Biochemist: This site on BolA, a cell division protein from Gammaproteobacteria, mixes hydrophobic side chains with polar groups and exposed backbone. How can a nanobody cover the greasy parts while replacing the hydrogen bonds that the rest makes with water?

The target is: MQANELQQVLESKLTDCQVIVNGDDGRHFEVIAIGEVFATLSPVKKQQHVYSGLNELISSGAVHAVQIRTYTPEQWKDAEKLRVG

The starting nanobody is: QVQLQESGGGLVQAGGSLRLSCTTSGRTSSIDQLSWFRQAPGEEREFVGAIFLDIGIIYYADSVKGRFTISRDNAKNTFYLQMNSLKTEDTAVYYCAASVNGVFTIDADDMDYWGQGTQVTVSS

The predicted pose of the binder on its target:
């Protein structure tokens, strides 16, 4: 599965988030989810929110591995300054 | 270091049930994910199901969803696979595996520790 395909699927399922997906090998992905919803969620609930969009993809084997990072839009402003590309 | 030991395999008729156990020992607090894989003769190891411990999310492969159930007993350091409605296609060596890298994965190559395996044979 390509990163841009996963990004489109996740944005359709997680309508409260902007989603950025990185991954060069079509198997291992970094998923960045950005949304105000994360301001009110516990660390566990933030992860669970994003995983709810991945259920079918993981169960079918279309997605093999994910690392999930969550940000509020305000947190993302700070975090994106430290990233290159 | 983490040690894993499977038990509970055997011969069962189609439609039957088995419960597999995986006892964990060593640095068990470092485990992020416990998984079941299986390998039939001539095939690669196939993901069966996993629990991502700190998050509490359980996933099953589509081939076993609704028939297999994962559970844990933290007091006994034991990870279970309850297998119901077994089919001949479920015949395989079943492995318990663990990862410690904080990333959820269904890939066997991403597992850090493996058990020795337990044979499950489903006869028609």
């Amino acid at each position: 599965m390509q990163a841009n395909e996963l990004q489109q699927v996740l944005e359709s399922k997680l309508t409260d988030c902007q989603v950025i997906v990185n991954g060069d090998d079509g198997r291992h992905f970094e998923v960045i989810a950005i949304g105000e919803v994360f301001a009110t969620l516990s660390p566990v609930k933030k992860q669970q929110h994003v995983y709810s969009g991945l259920n079918e993809l993981i169960s079918s084997g279309a997605v093999h591995a994910v690392q999930i990072r969550t940000y509020t839009p305000e947190q993302w402003k700070d975090a994106e300054k430290l990233r290159v590309g | 270091q983490v040690q894993l030991q499977e038990s509970g395999g055997g011969l069962v008729q189609a439609g039957g049930s088995l419960r597999l156990s995986c006892t964990t020992s060593g640095r068990t607090s470092s485990i992020d994910q416990l998984s079941w894989f299986r390998q039939a003769p001539g095939e690669e190891r196939e993901f069966v199901g996993a629990i991502f411990l700190d998050i509490g999310i359980i996933y099953y492969a589509d081939s076993v969803k609704g028939r297999f159930t994962i559970s844990r007993d933290n007091a006994k350091n034991t990870f279970y696979l309850q297998m119901n409605s077994l089919k001949t296609e479920d015949t395989a060596v079943y492995y318990c595996a663990a990862s410690v890298n904080g990333v959820f994965t269904i890939d066997a190559d991403d597992m850090d520790y493996w058990g020795q395996g337990t044979q499950v044979t489903v006869s028609s």

Structural biologist: The structures and the binding outcomes drawn from them are all computed, not measured. Numbering is sequential along each chain, without an antibody scheme. At the start, the binder's CDR2 loop lies against helical target residues around Y51, while CDR3 pairs with the target backbone at H64 and V66.

Biochemist: What does changing the binder by F104R+I106L do?

Structural biologist: This candidate is expected to be a weaker binder than the start. No reliable pose emerges, so its contacts are unknown. Originally, both residues bond to target backbone, and the phenylalanine rests on target Y51 and I58. A charge may suit that patch poorly, but neither change is isolated.

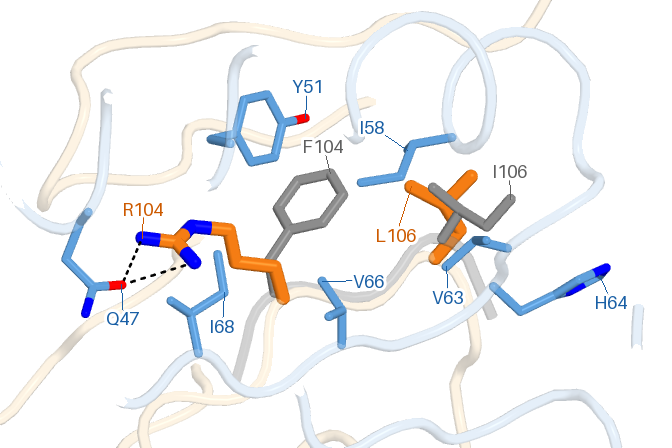
F104R+I106L near target Y51, I58, H64 and V66, with old side chains gray, new ones orange and target residues blue. The close-ups each come from a single predicted structure, whose polar contacts are dashed; the text follows the consensus of the predictions, so the two can differ.

Biochemist: What about Y59S+G102K?

Structural biologist: A much stronger binder is expected, and it becomes the current lead. Serine gives up the tyrosine's packing and hydrogen bonds at target Y51 and N55, while lysine only grazes target Q67. Elsewhere, binder D62 gains a hydrogen bond to target S59, and CDR3 gains packing on target A65 and V66. The loops may settle better, though the contacts hardly explain so large a gain.

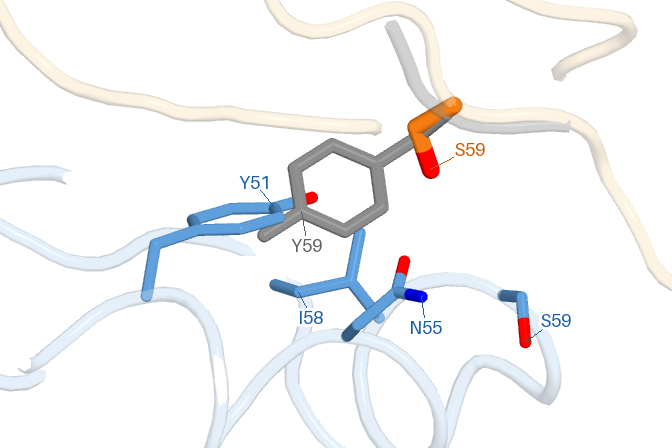
Y59S beside target Y51, N55, I58 and S59.

Biochemist: And I55T+D107S on that lead?

Structural biologist: We should expect a weaker binder. In CDR2, threonine loses the isoleucine's contact with target Y51. In CDR3, serine forfeits a salt bridge to target R27 and hydrogen bonds to target H28 and H64. Either loss could matter.

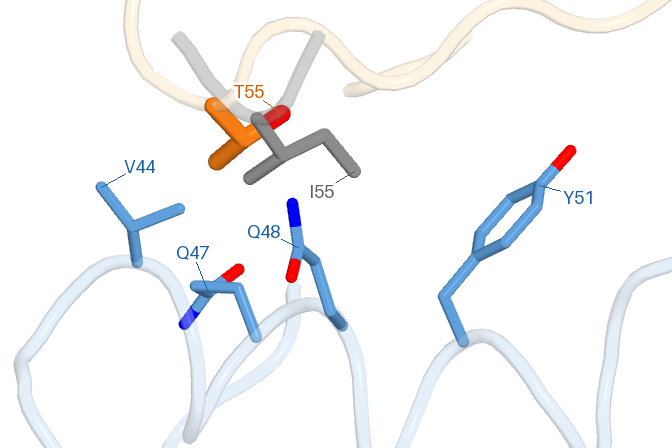
I55T beside target Q47, Q48 and Y51.

Biochemist: How does F104Y+D107N fare?

Structural biologist: Predicted binding is about the same, so the current lead stays. The tyrosine keeps the ring's packing and adds a hydrogen bond to target Q47. Asparagine holds target H64 but releases R27 and H28. Gain and loss may cancel.

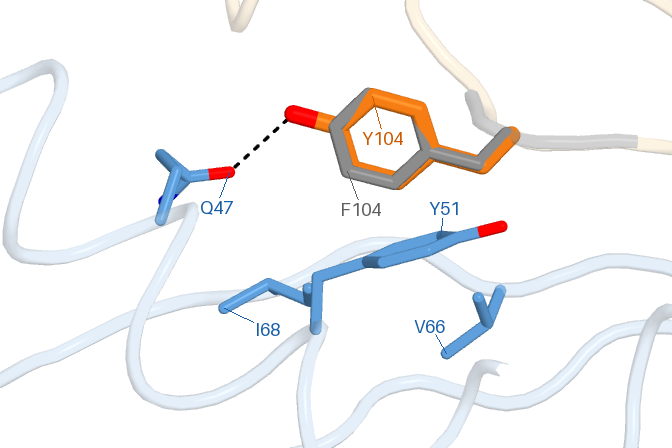
F104Y among target Q47, Y51, V66 and I68.

Biochemist: What comes of I55L+T105S?

Structural biologist: That pair is expected to make a weaker binder. Leucine is as greasy as isoleucine but branches differently, and it misses target Y51. Serine still touches target A65 but lacks the threonine's hydrogen bond to the target's H64 backbone.

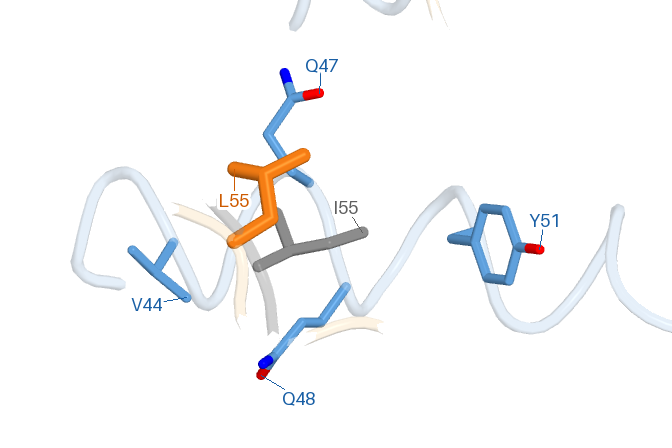
I55L with target Q47, Q48 and Y51.

Biochemist: And S59M+D110Y?

Structural biologist: The expectation is a weaker binder. Methionine reaches target I58 and S59, while tyrosine replaces a hydrogen bond to target H28 with packing. Binder D62, in the framework, loses its hydrogen bonds to target S59. The added packing apparently fails to repay the polar losses.

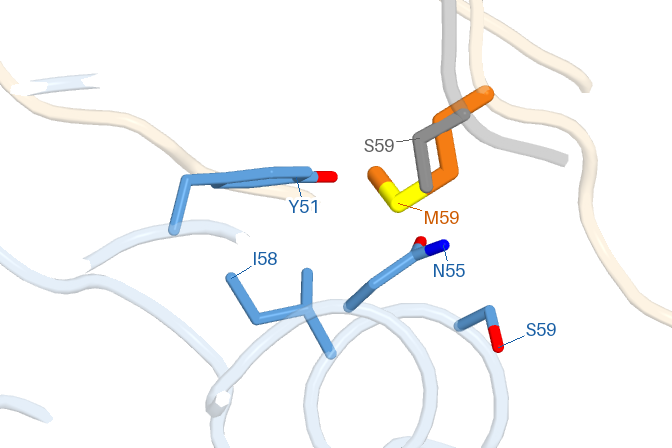
S59M near target N55, I58 and S59.

Biochemist: What happens with V103W+I106L?

Structural biologist: It is expected to be a weaker binder. Tryptophan extends the valine's contact with target A65 and V66 to H28, F29 and Q67. Leucine keeps the backbone bond to target H64 and adds target I58. Although binder D62 leaves target S60, these mostly richer contacts don't explain the decline.

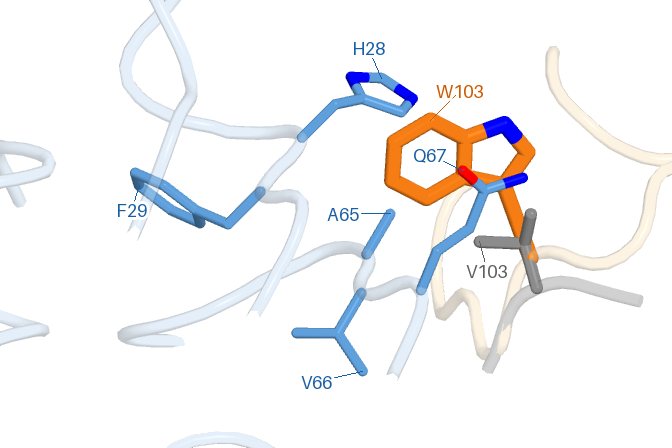
V103W against target H28, F29, A65, V66 and Q67.

Biochemist: How about S59G+V103I?

Structural biologist: This candidate should be a weaker binder, by the prediction. Glycine removes the serine's light contact with the target helix and may loosen CDR2. Isoleucine, though larger than valine, keeps target A65 and loses V66.

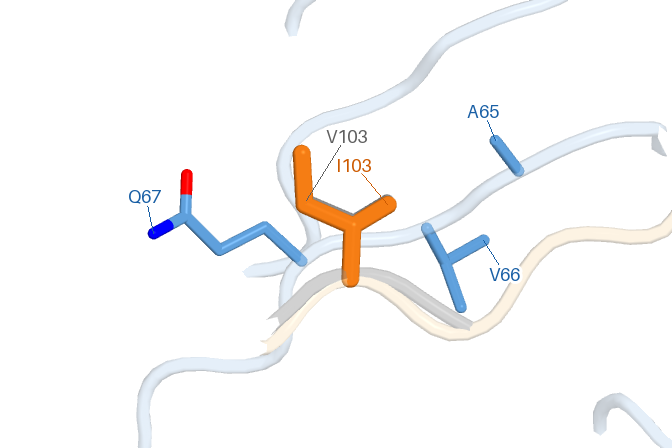
V103I beside target A65, V66 and Q67.

Biochemist: And F104L+D110E?

Structural biologist: Expect a much weaker binder. Leucine retains target Y51 and V66 but loses the ring's contact with target I68, while glutamate still bonds to target H28. Shorter reach at binder position 104 may contribute, but the visible difference is small for such a drop.

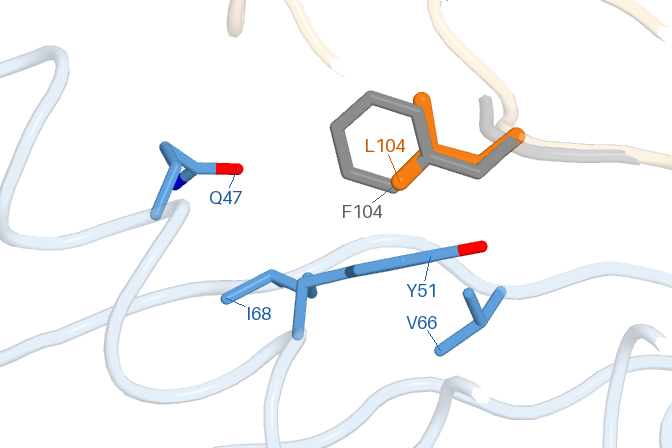
F104L among target Y51, V66 and I68.

Biochemist: What does S59I+V103W give?

Structural biologist: It is expected to be a stronger binder and becomes the current lead, retaining binder K102. Isoleucine packs against target N55 and I58, which serine only brushes. Tryptophan spreads over target strand residues H28, F29 and A65 through Q67, and binder Y60 regains a backbone hydrogen bond to target S59. The same tryptophan accompanies a decline alongside I106L, so its partner change seems to matter.

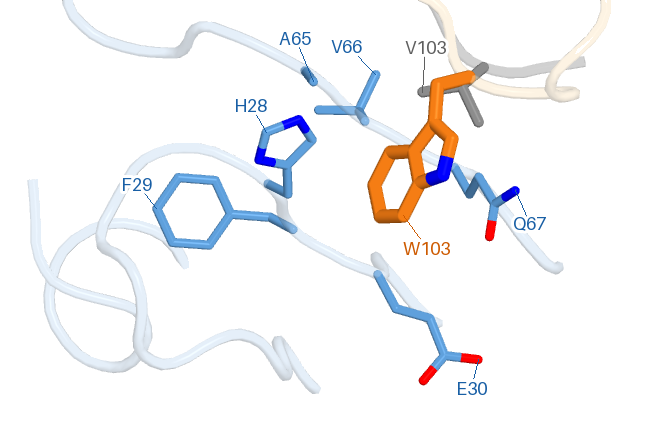
V103W over target H28, F29, A65, V66 and Q67.

Biochemist: From there, what about T105S+D107Y?

Structural biologist: A weaker binder is expected. Serine preserves contact with target A65. Tyrosine lies against target R27, H28, H64 and A65 but cannot form the aspartate's salt bridge, suggesting that extra surface is no sure substitute for charge.

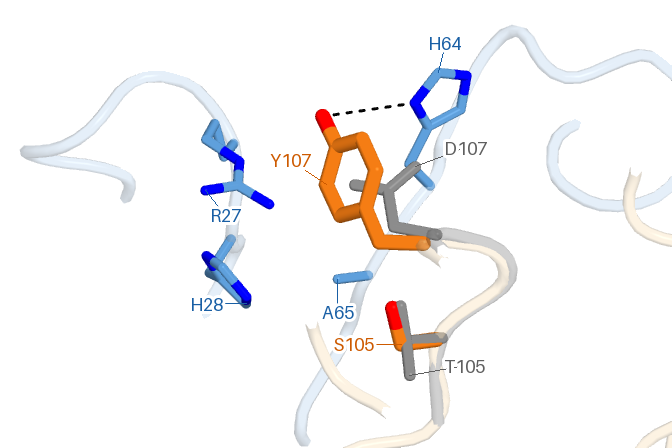
T105S+D107Y near target R27, H28, H64 and A65.

Biochemist: And I57S+I59Y in CDR2?

Structural biologist: That is expected to be a far weaker binder. Serine abandons the isoleucine's packing on target Q48 and Y51, whereas tyrosine still meets target N55 and I58. Lost cover over target Y51 is a plausible cause, though tyrosine's bulk may also cost something.

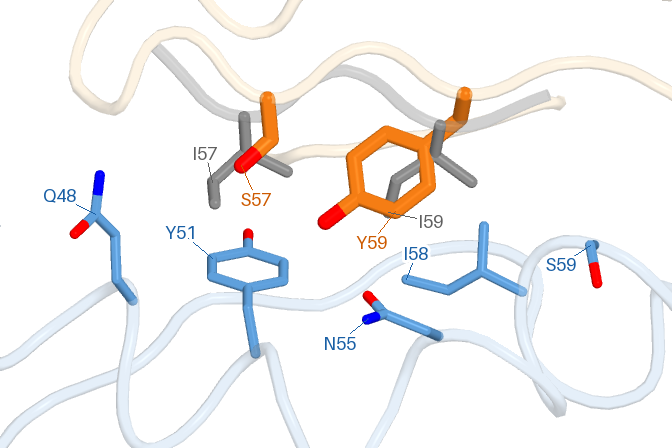
I57S+I59Y beside target Q48, Y51, N55 and I58.

Biochemist: What follows from D107N+D110S?

Structural biologist: The prediction is a weaker binder. Asparagine still bonds to target H64, but the salt bridge to target R27 goes, and serine loses the hydrogen bond to target H28. Binder I59 also comes off the helix. The target's arginine and histidines probably favor acidic neighbors.

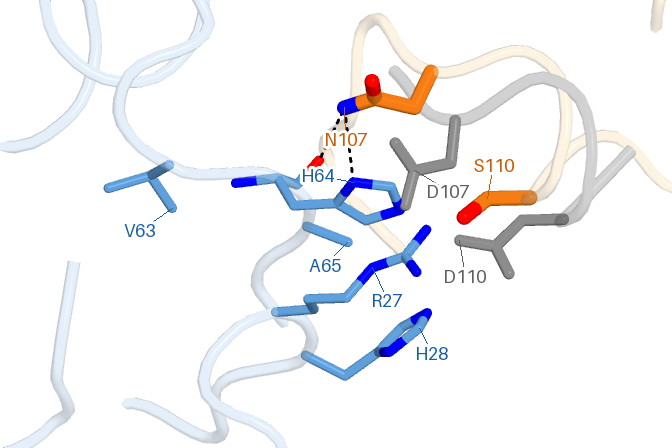
D107N+D110S with target R27, H28 and H64.

Biochemist: How does I55L+W103M compare?

Structural biologist: Against the current lead, it is expected to be a weaker binder. Leucine keeps target Y51 this time and adds V44. Methionine loses the tryptophan's contacts with target F29 and Q67, so a flexible chain may cover the strands less well than a broad ring.

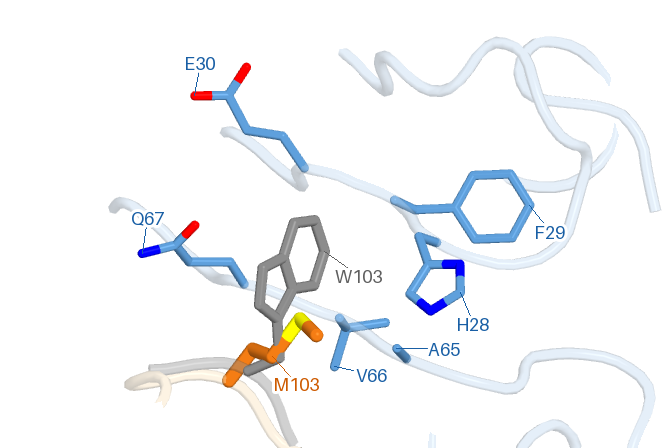
W103M near target H28, F29, A65, V66 and Q67.

Biochemist: What does F104L+D110E do on this lead?

Structural biologist: Here too a weaker binder is expected, though less drastically. Leucine keeps target Y51 and I58, and glutamate bonds to target H28 without packing against it. Binder I57 and I59 lose target Q48 and N55, respectively. A new salt bridge from binder D109 to target R27 apparently doesn't compensate.

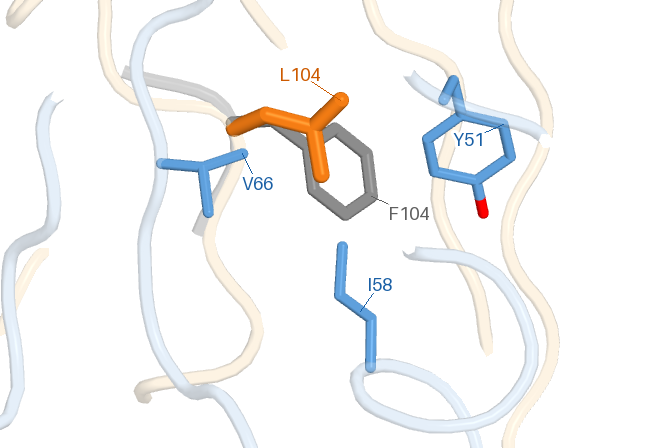
F104L beside target Y51, I58 and V66.

Biochemist: And I59V+F104L?

Structural biologist: It is expected to be a comparable binder, and the current lead stands. Valine touches target S59 instead of N55 and I58, while leucine leaves target Y51 and I58 but keeps its backbone bond to V66. Binder D62 gains a hydrogen bond to target S59, perhaps offsetting that. So the ring seems dispensable in some settings.

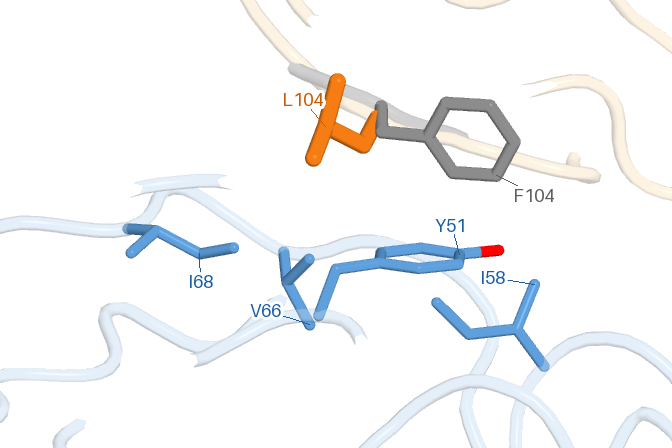
F104L with target Y51, I58, V66 and I68.

Biochemist: What about I57L+D110L?

Structural biologist: Together they are expected to give a much weaker binder. Binder L57 keeps target Y51 but loses Q48, and binder L110 touches target H28 without the aspartate's hydrogen bond. Backbone bonds from binder Y60 and D62 to target S59 also vanish, so the cost may be spread widely.

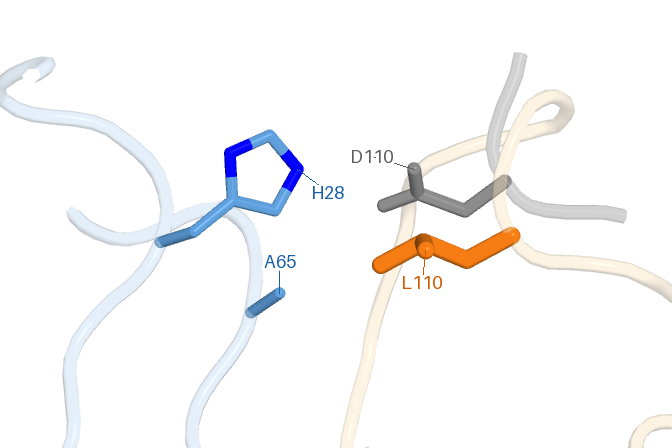
D110L beside target H28 and A65.

Biochemist: And I59Y+W103I?

Structural biologist: A far weaker binder is the expectation. Isoleucine keeps only target V66 and Q67 from the tryptophan's footprint. Tyrosine adds contact with target Y51 and a hydrogen bond to N55, but binder Y60 loses its bond to target S59. Reduced strand coverage and a bulkier CDR2 could both contribute.

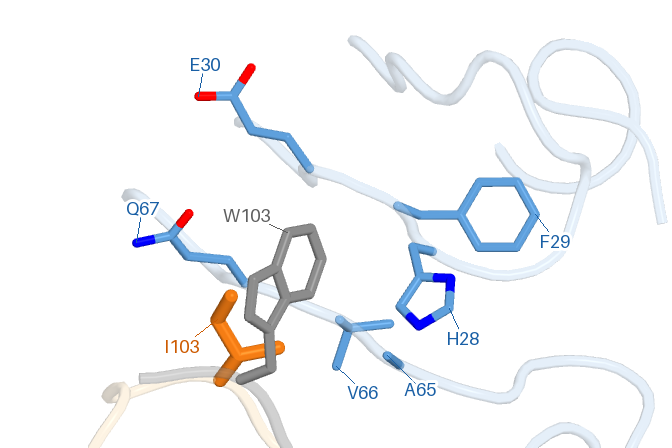
W103I near target H28, F29, A65, V66 and Q67.

Biochemist: What does I106S+D107H do?

Structural biologist: This candidate is expected to be a much weaker binder. Serine bonds to the backbone of target I58, and the backbone pairing with target H64 is lost. Histidine touches target G61 and H64 without the salt bridge to R27. This stretch of CDR3 seems to lose its anchoring.

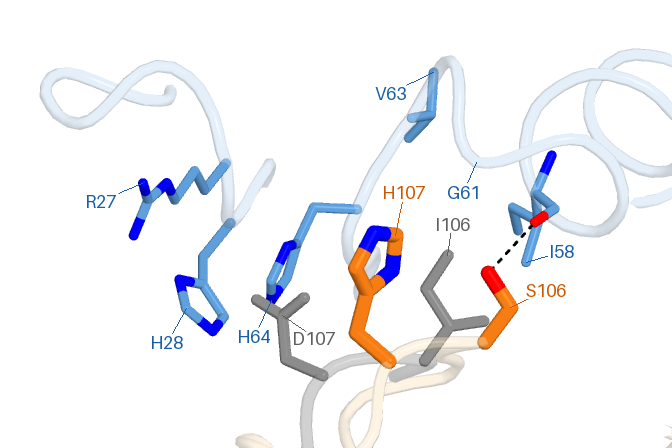
I106S+D107H among target R27, I58, G61 and H64.

Biochemist: Which design comes out best overall?

Structural biologist: The one carrying Y59I+G102K+V103W, which is expected to be a much stronger binder than the start.

Its sequence is: QVQLQESGGGLVQAGGSLRLSCTTSGRTSSIDQLSWFRQAPGEEREFVGAIFLDIGIIIYADSVKGRFTISRDNAKNTFYLQMNSLKTEDTAVYYCAASVNKWFTIDADDMDYWGQGTQVTVSS

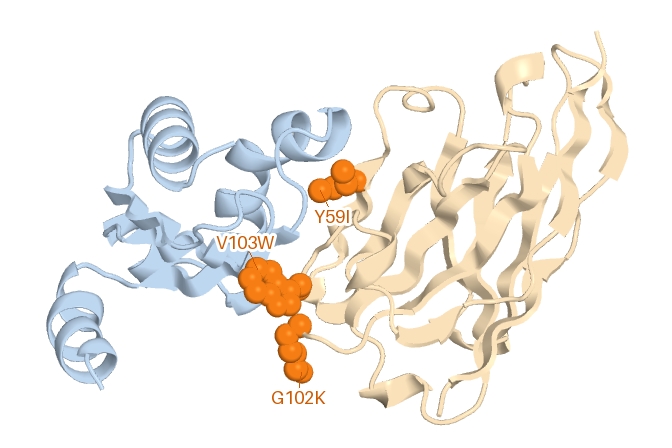
The whole final complex, with the target pale blue, the binder pale orange and side chains that differ from the start as orange spheres.

Biochemist: So what does this target want from a binder?

Structural biologist: The changes come in pairs, so individual preferences are inferences. On the helical side, the predictions favor isoleucines at binder 55 and 57 around target Y51, and a compact side chain such as isoleucine, rather than tyrosine, at binder 59. Binder Y60 and D62 add backbone bonds to target S59.

Along the strands, they favor tryptophan at binder 103 when paired with I59, and binder F104 and I106 bonding to the backbone of target V66 and H64. Binder 104 tolerates tyrosine or leucine in some combinations, and the separate worth of binder K102 is unknown. At the polar edge, they favor aspartates at binder 107 and 110, facing target R27, H28 and H64.

They generally disfavor swapping the binder's isoleucines at 55, 57 and 106 for small polar residues, or trading its aspartates for bulk. More contact alone does not make a stronger predicted binder.